The target is the S23 ribosomal protein from the Parcubacteria group.

Target sequence: MNPPPQLQAKNLVPVVIKLKDSYKLWQVLLAILPKTLRYSMGIKIDSLFVEVIEYTSMASFLEKSEKLPYLKVAIRKIDTIKILLMIVWENRGIDDKKYITISESLNEVGKMLGGWSGQLIKSASVKTSA

Starting minibinder sequence: DEEFKALQKKFRGKYKAIMAKSEAEIAKIEASDEGSPEEKAALIRKRRRERAAKIFALLEQYIAELEKLEEKQ

Predicted starting complex, target first:
């Protein structure tokens, strides 16, 4: 009997919810950014956000053995977004509360993607005796 | 198991269709002689937001079908 796929709804649901909420919050922040930040940092952050959604989605639809590279890219892009948001905050593009809220939201996404990535690494290294 | 692979393939195809259509629309905006750079950037951002909304809807549909398969097992 083949083992079941590692892709389960319970693992995907929290990621999708949090990523969707993070993106909605980001759209609100992007709309209020000063023009000098919006067309430099704002555009870059927006592009990275959309790429996180895209890489996470592709990982969801790929076979287990193919998922890891896409998750790794999504995690790296999350980390880059967090750095750029810190710079936006340091340049007074968003206030402390908004910065903390979006940063914590992205930290949760990063933890979820990292956990998923770790599960895939663990599964790949385990030898099945069946 | 074959059912999970078929579901993944189905949604991979739908994802690729969304991406291809969106990329074609963005390419037209980029190639256009109309509009300021700021107007073009705003249109491209709007298309990206619309694409993201379609991708989230697709993921939610996938989750619903995945839950159905998991219930059968």
């Amino acid at each position: 009997m083949n083992p079941p796929p590692q892709l389960q709804a319970k693992n995907l649901v929290p990621v999708v919810i949090k990523l969707k909420d993070s993106y909605k919050l980001w759209q609100v922040l992007l709309a209020i950014l000063p023009k000098t930040l919006r067309y430099s940092m704002g555009i870059k952050i927006d592009s990275l956000f959309v790429e996180v959604i895209e890489y996470t989605s592709m990982a969801s639809f790929l076979e287990k053995s193919e998922k890891l590279p896409y998750l790794k890219v999504a995690i790296r892009k999350i980390d880059t977004i967090k750095i750029l948001l810190m710079i936006v905050w340091e340049n007074r593009g968003i206030d402390d509360k908004k910065y903390i809220t979006i940063s914590e939201s992205l930290n949760e996404v990063g933890k979820m993607l990292g956990g998923w990535s770790g599960q895939l690494i663990k599964s790949a290294s385990v030898k099945t005796s069946a | 198991d074959e059912e999970f692979k078929a579901l993944q393939k189905k949604f991979r195809g739908k994802y690729k269709a969304i991406m291809a259509k969106s990329e074609a629309e963005i390419a037209k905006i980029e190639a256009s002689d109309e509009g300021s750079p700021e107007e073009k950037a705003a249109l491209i951002r709007k298309r990206r937001r619309e694409r993201a909304a379609k991708i989230f809807a697709l993921l939610e549909q996938y989750i619903a079908e995945l839950e159905k398969l998991e219930e059968k097992q």

All structures and effects on binding described here are computed predictions, not measurements.

## Variant 1

Can Glu38Arg, in the binder's second helix, be regarded as beneficial for binding?

Prediction: No, it is inconsequential, and the starting design remains the parent sequence. Glu38 forms a salt bridge with target Lys35, whereas arginine finds no stable partner. That charge pair apparently contributes little.

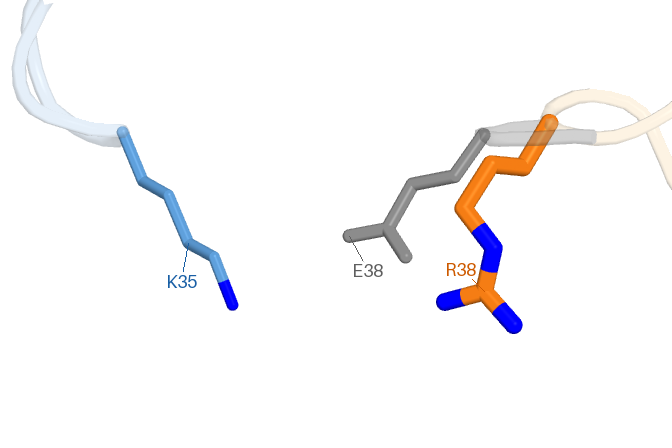
Glu38Arg beside target Lys35, with the old side chain gray, the new one orange and the target blue. Throughout, dashed lines are the polar contacts of just the one model drawn; the text counts only contacts that most of the models share.

## Variant 2

Is the version with Phe11Tyr and Glu60Gln, one in each helix, a better binder than the parent sequence?

Prediction: No, it is poorer and is dropped. Either ring at position 11 rests against target Phe61, but neutral Gln60 gives up the salt bridge to target Lys20. Binder Glu70 also loses its hydrogen bond to the backbone of target Ala9. These polar losses may explain the decline.

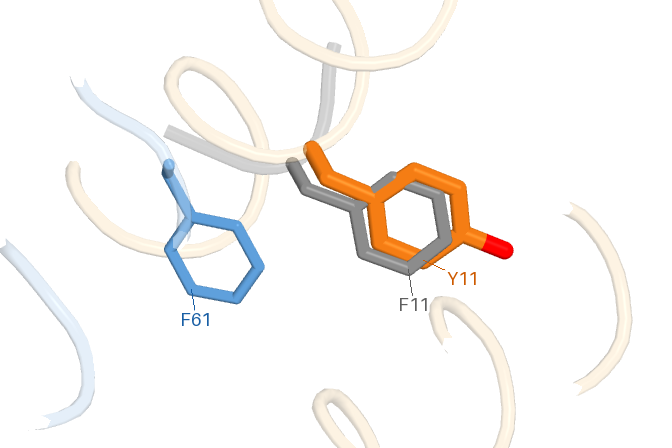
Phe11Tyr beside target Phe61.

## Variant 3

Consider Phe11His. Does it raise, lower or preserve binding?

Prediction: It roughly preserves it, and the parent sequence stays. Histidine keeps the contact with target Phe61, suggesting that a smaller, more polar ring suffices here.

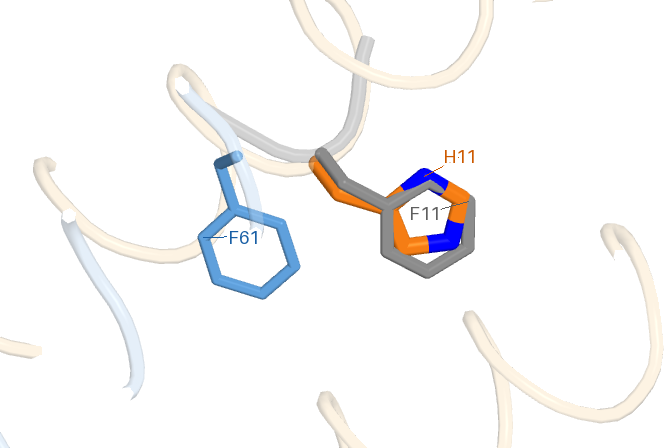
Phe11His beside target Phe61.

## Variant 4

What happens to affinity with Met19His in the first helix and Tyr62Arg in the second?

Prediction: Affinity falls sharply, and both are discarded. His19 loses methionine's contact with target Glu54. Arg62 still touches target Phe61 and hydrogen-bonds to the Ser60 backbone, but lacks tyrosine's packing against target Leu12 and Ser60. A flexible, charged chain may replace the ring poorly, though either substitution could be responsible.

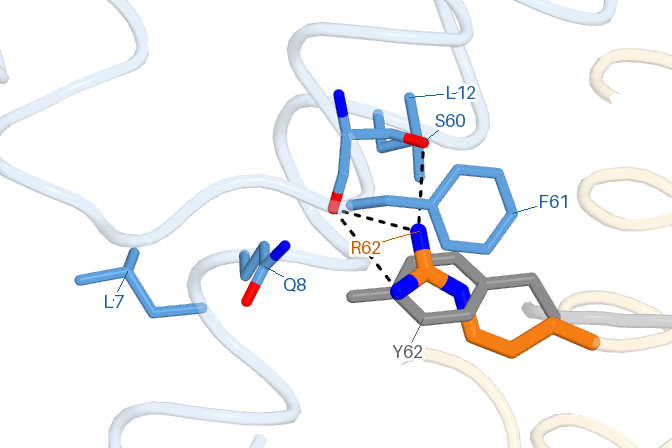
Tyr62Arg near target Leu12, Ser60 and Phe61.

## Variant 5

Where does the variant with Phe11Ile and Ile63Met stand in binding relative to the parent sequence?

Prediction: Behind it, so it is not kept. Ile11 still meets target Phe61, and Met63, in the second helix, still covers target Leu12, Val13 and Val16. These unchanged partners do not explain the result. Elsewhere, binder Arg12 leaves target Met58, and binder Glu70 loses its bond to target Ala9.

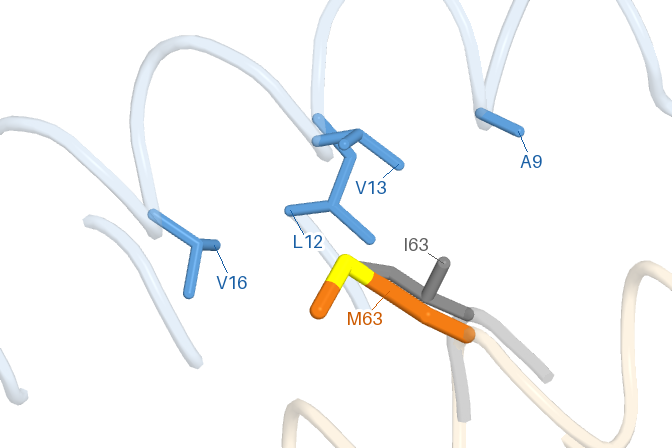
Ile63Met near target Leu12, Val13 and Val16.

## Variant 6

How would you characterise the effect of Arg12Glu and Phe56Asp on binding?

Prediction: Strongly unfavourable, and neither is retained. In the first helix, Glu12 loses arginine's packing against target Met58 and its hydrogen bond to the Phe61 backbone. In the second, Phe56 nestles among target Leu19, Lys20, Tyr23 and Ile53, while aspartate reaches only Lys20. Its new salt bridge probably cannot repay the lost hydrophobic contact.

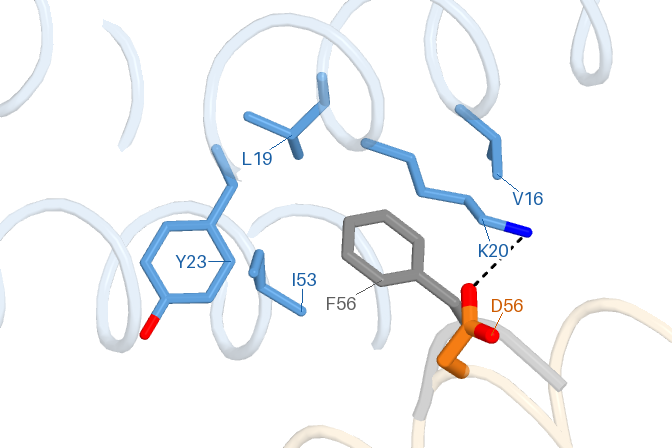
Phe56Asp among target Leu19, Lys20, Tyr23 and Ile53.

## Variant 7

Can Phe4Ala, Phe11Ile and Lys16Met, all in the first helix, be regarded as beneficial for binding?

Prediction: No, they are detrimental together and are dropped. Ala4 loses a glancing contact with target Pro5, Met16 settles against target Met58, and Ile11 stays on target Phe61. As in variant 5, which shares Ile11, binder Glu70 loses its backbone bond. Position 11 may prefer a ring, but neither variant isolates this.

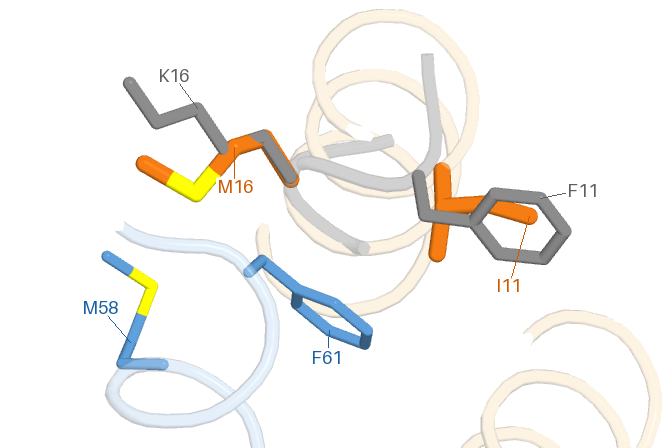
Phe11Ile and Lys16Met beside target Met58 and Phe61.

## Variant 8

Do Gln8Glu, Phe11Met and Phe56Ser make a better binder than the parent sequence?

Prediction: No, a much poorer one, which is set aside. Met11 holds on to target Phe61, but neighbouring Glu8 loses both that contact and the hydrogen bond to the backbone of target Leu62. Small, polar Ser56 only grazes target Lys20, probably leaving the hydrophobic patch uncovered. New salt bridges to target Glu63 and Asp46 do not appear to compensate.

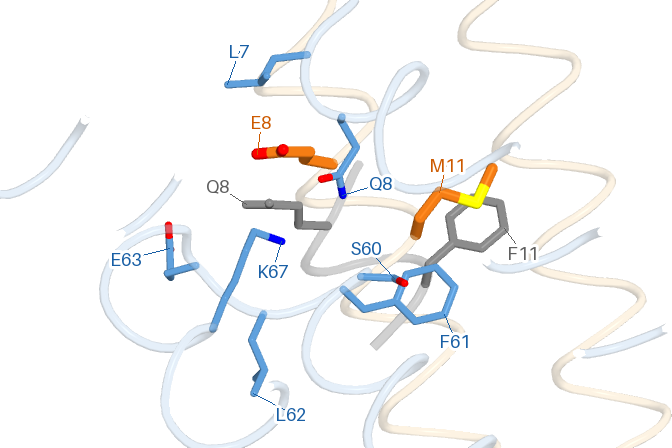
Gln8Glu and Phe11Met near target Gln8, Phe61 and Leu62.

## Variant 9

Consider Phe11Tyr with Glu67Gln and Glu71Ala, both near the end of the second helix. Do they raise, lower or preserve binding?

Prediction: They raise it, and all three enter the parent sequence. Tyr11 stays against target Phe61, Gln67 loosens the contact with target Ala9, and position 71 still has no steady partner. The gain may be indirect: binder Glu70 now touches target Leu7 and hydrogen-bonds to the backbone of target Gln8, a residue that also bonds to binder Gln8. No single substitution can be credited.

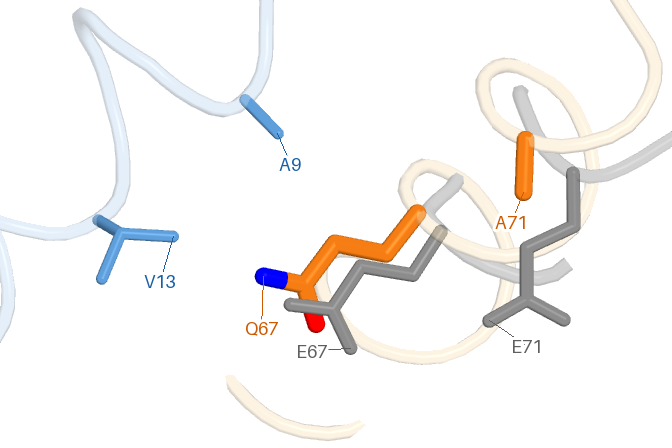
Glu67Gln and Glu71Ala with target Ala9 and Val13.

## Variant 10

What happens to affinity when Phe56Trp is introduced?

Prediction: Affinity falls steeply, so Phe56 stays. Tryptophan gains target Val16 but loses Tyr23, while binder Arg12, Met19 and Ile55 lose their packing against target Met58, Glu54 and Ile53, respectively. The larger ring may shift how the helices sit, implying that fit matters as well as hydrophobicity.

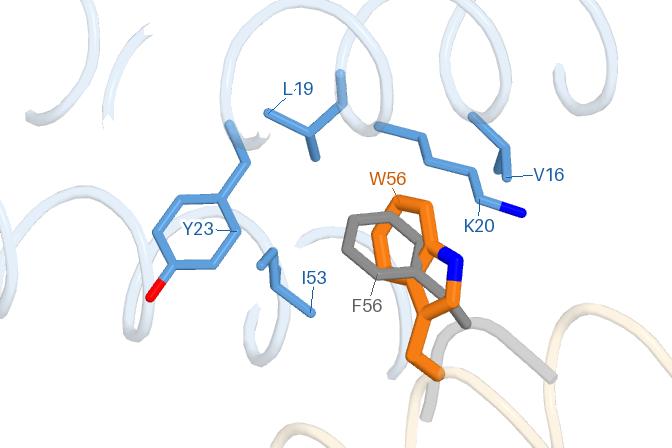
Phe56Trp among target Val16, Leu19, Lys20, Tyr23 and Ile53.

## Variant 11

Where do Leu59Gly, Glu60Ile and Glu70Asp, all in the second helix, leave binding relative to the parent sequence?

Prediction: Far behind, and none is kept. Glycine removes leucine's packing against target Val16, Ser57 and Phe61, and may destabilise the helix. Ile60 cannot form the salt bridge with target Lys20. The shorter Asp70 bonds to target Gln6 instead of the backbone of target Gln8 and Ala9. Any of these could contribute.

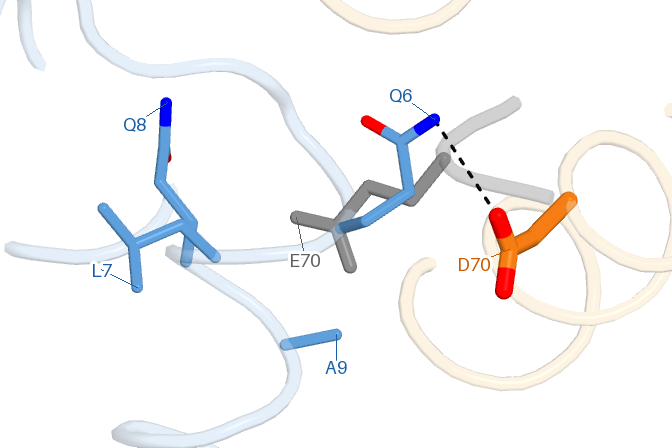
Glu70Asp near target Gln6, Leu7, Gln8 and Ala9.

## Variant 12

How would you characterise the effect on binding of Ile63Phe, Leu66Ile and Glu70His, along the second helix?

Prediction: Unfavourable, so the parent sequence stands. Phe63 keeps isoleucine's hydrophobic partners, but Ile66 loses close packing against target Gln8 and Ala9. His70 lies against target Gln6 without glutamate's backbone hydrogen bonds. A looser hold on this end of the target is a plausible cause.

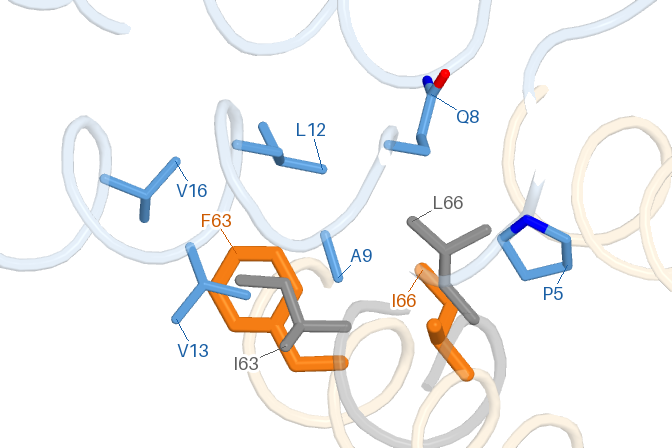
Ile63Phe and Leu66Ile near target Gln8, Ala9, Leu12, Val13 and Val16.

## Variant 13

Can Arg51Glu, Phe56Asp and Leu58Phe, midway along the second helix, be regarded as beneficial for binding?

Prediction: No, they are highly detrimental and are discarded. The binder cannot be placed reliably, so its new contacts are unknown. In the parent sequence, Arg51 pairs with target Glu54 and Leu58 touches target Phe61. Glu51 may repel the former partner, while Asp56 again removes a well-packed ring.

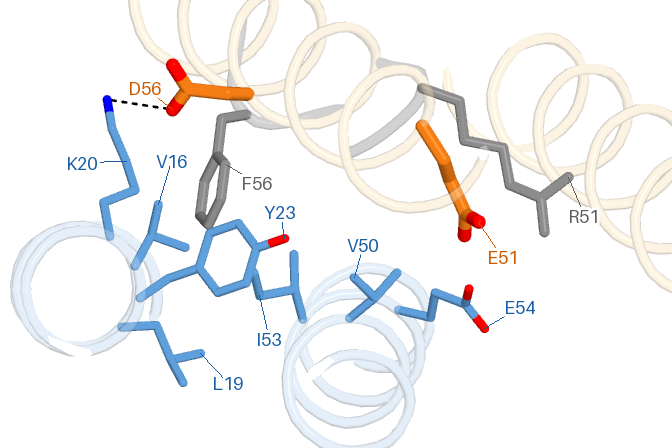
Phe56Asp and Arg51Glu with target Lys20, Tyr23, Ile53 and Glu54.

## Variant 14

Is the version with Gln8Tyr and Tyr62Val a better binder than the parent sequence?

Prediction: No, it is far poorer and is dropped. Both new side chains touch target Phe61, but the hydrogen bonds to the target backbone at Leu62 and Ser60 disappear. The small Val62 also falls short of target Leu12. Contact with Phe61 alone seems insufficient for this pair.

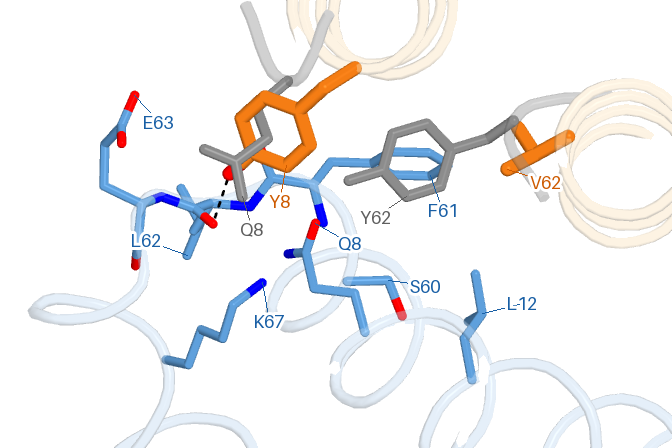
Gln8Tyr and Tyr62Val near target Leu12, Ser60, Phe61 and Leu62.

## Variant 15

Consider Ala42Asp, early in the second helix. Does it raise, lower or preserve binding?

Prediction: It raises it, and Asp42 joins the parent sequence. Alanine has no lasting target contact, whereas aspartate rests against target Tyr39 and hydrogen-bonds to it. Binder Glu38 and Ala41 now meet that tyrosine too. A carboxylate is a good acceptor for a tyrosine hydroxyl, and probably secures this additional patch.

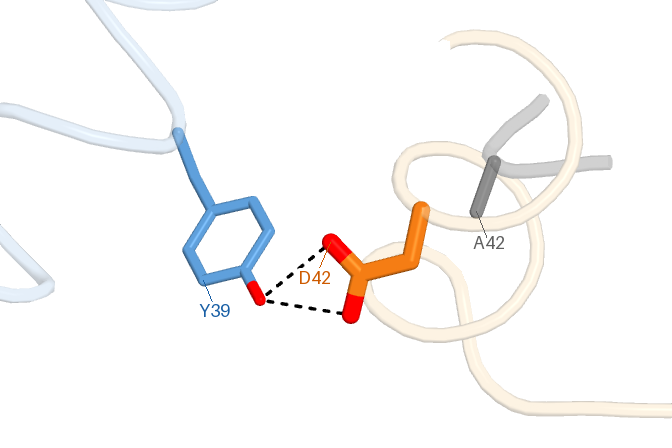
Ala42Asp beside target Tyr39.

## Variant 16

What happens to affinity when Arg45Leu and Ile55Leu are introduced into the second helix?

Prediction: Affinity rises, and both are carried forward. Leu45 keeps arginine's contacts with target Leu30 and Asp46 and adds Ile43. Leu55 keeps target Ile53 and adds Glu54, while binder Arg48 gains target Ser47. Leucine plausibly suits the nonpolar surface of target Leu30 and Ile43, though the two substitutions' effects cannot be separated.

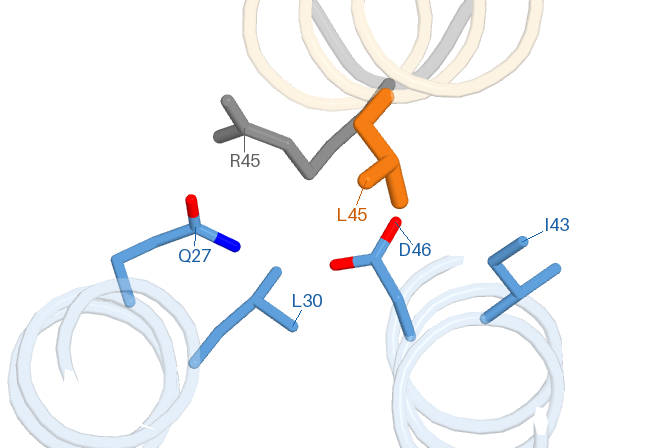
Arg45Leu near target Leu30, Ile43 and Asp46.

## What this target wants

Variant 16 is the best design overall and is predicted to bind far better than the start. It carries Phe11Tyr, Ala42Asp, Arg45Leu, Ile55Leu, Glu67Gln and Glu71Ala.

Final sequence: DEEFKALQKKYRGKYKAIMAKSEAEIAKIEASDEGSPEEKADLILKRRRERAAKLFALLEQYIAELQKLEAKQ

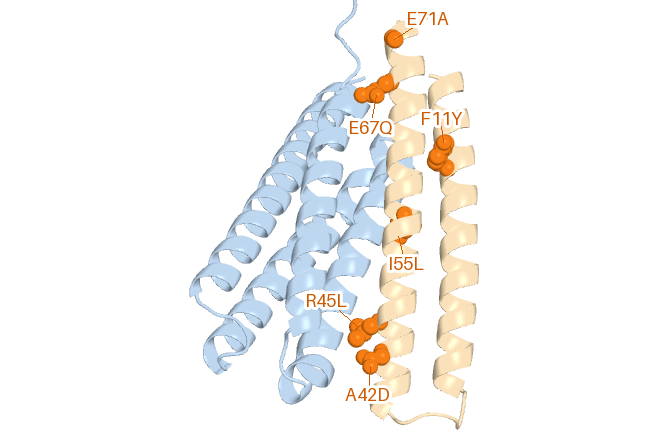
The final complex, with the target pale blue, the binder pale orange and the substituted side chains as orange spheres.

The predictions favor a closely fitted hydrophobic face on the binder's second helix. Phe56 sits among target Leu19, Lys20, Tyr23 and Ile53, and binder Leu59 and Ile63 extend the packing over target Val16. Binder Tyr11, Tyr15, Leu58 and Tyr62 surround target Phe61, with several kinds of ring tolerated at position 11.

Around this core, they favor side chains that hydrogen-bond to the target backbone: binder Gln8, Arg12, Tyr15, Tyr62 and Glu70. The salt bridges from binder Arg51 and Glu60 seem worth keeping, although neither is tested alone. Also favored are an acceptor at position 42 for target Tyr39, leucines together at 45 and 55, and Tyr11 combined with Gln67 and Ala71.

The clearest change to avoid is replacing Phe56: tryptophan alone is predicted to cost heavily, as is every combination with a small polar residue there. The predictions also disfavor combinations that remove the ring at 62, put glycine at 59 or sacrifice the backbone hydrogen bonds.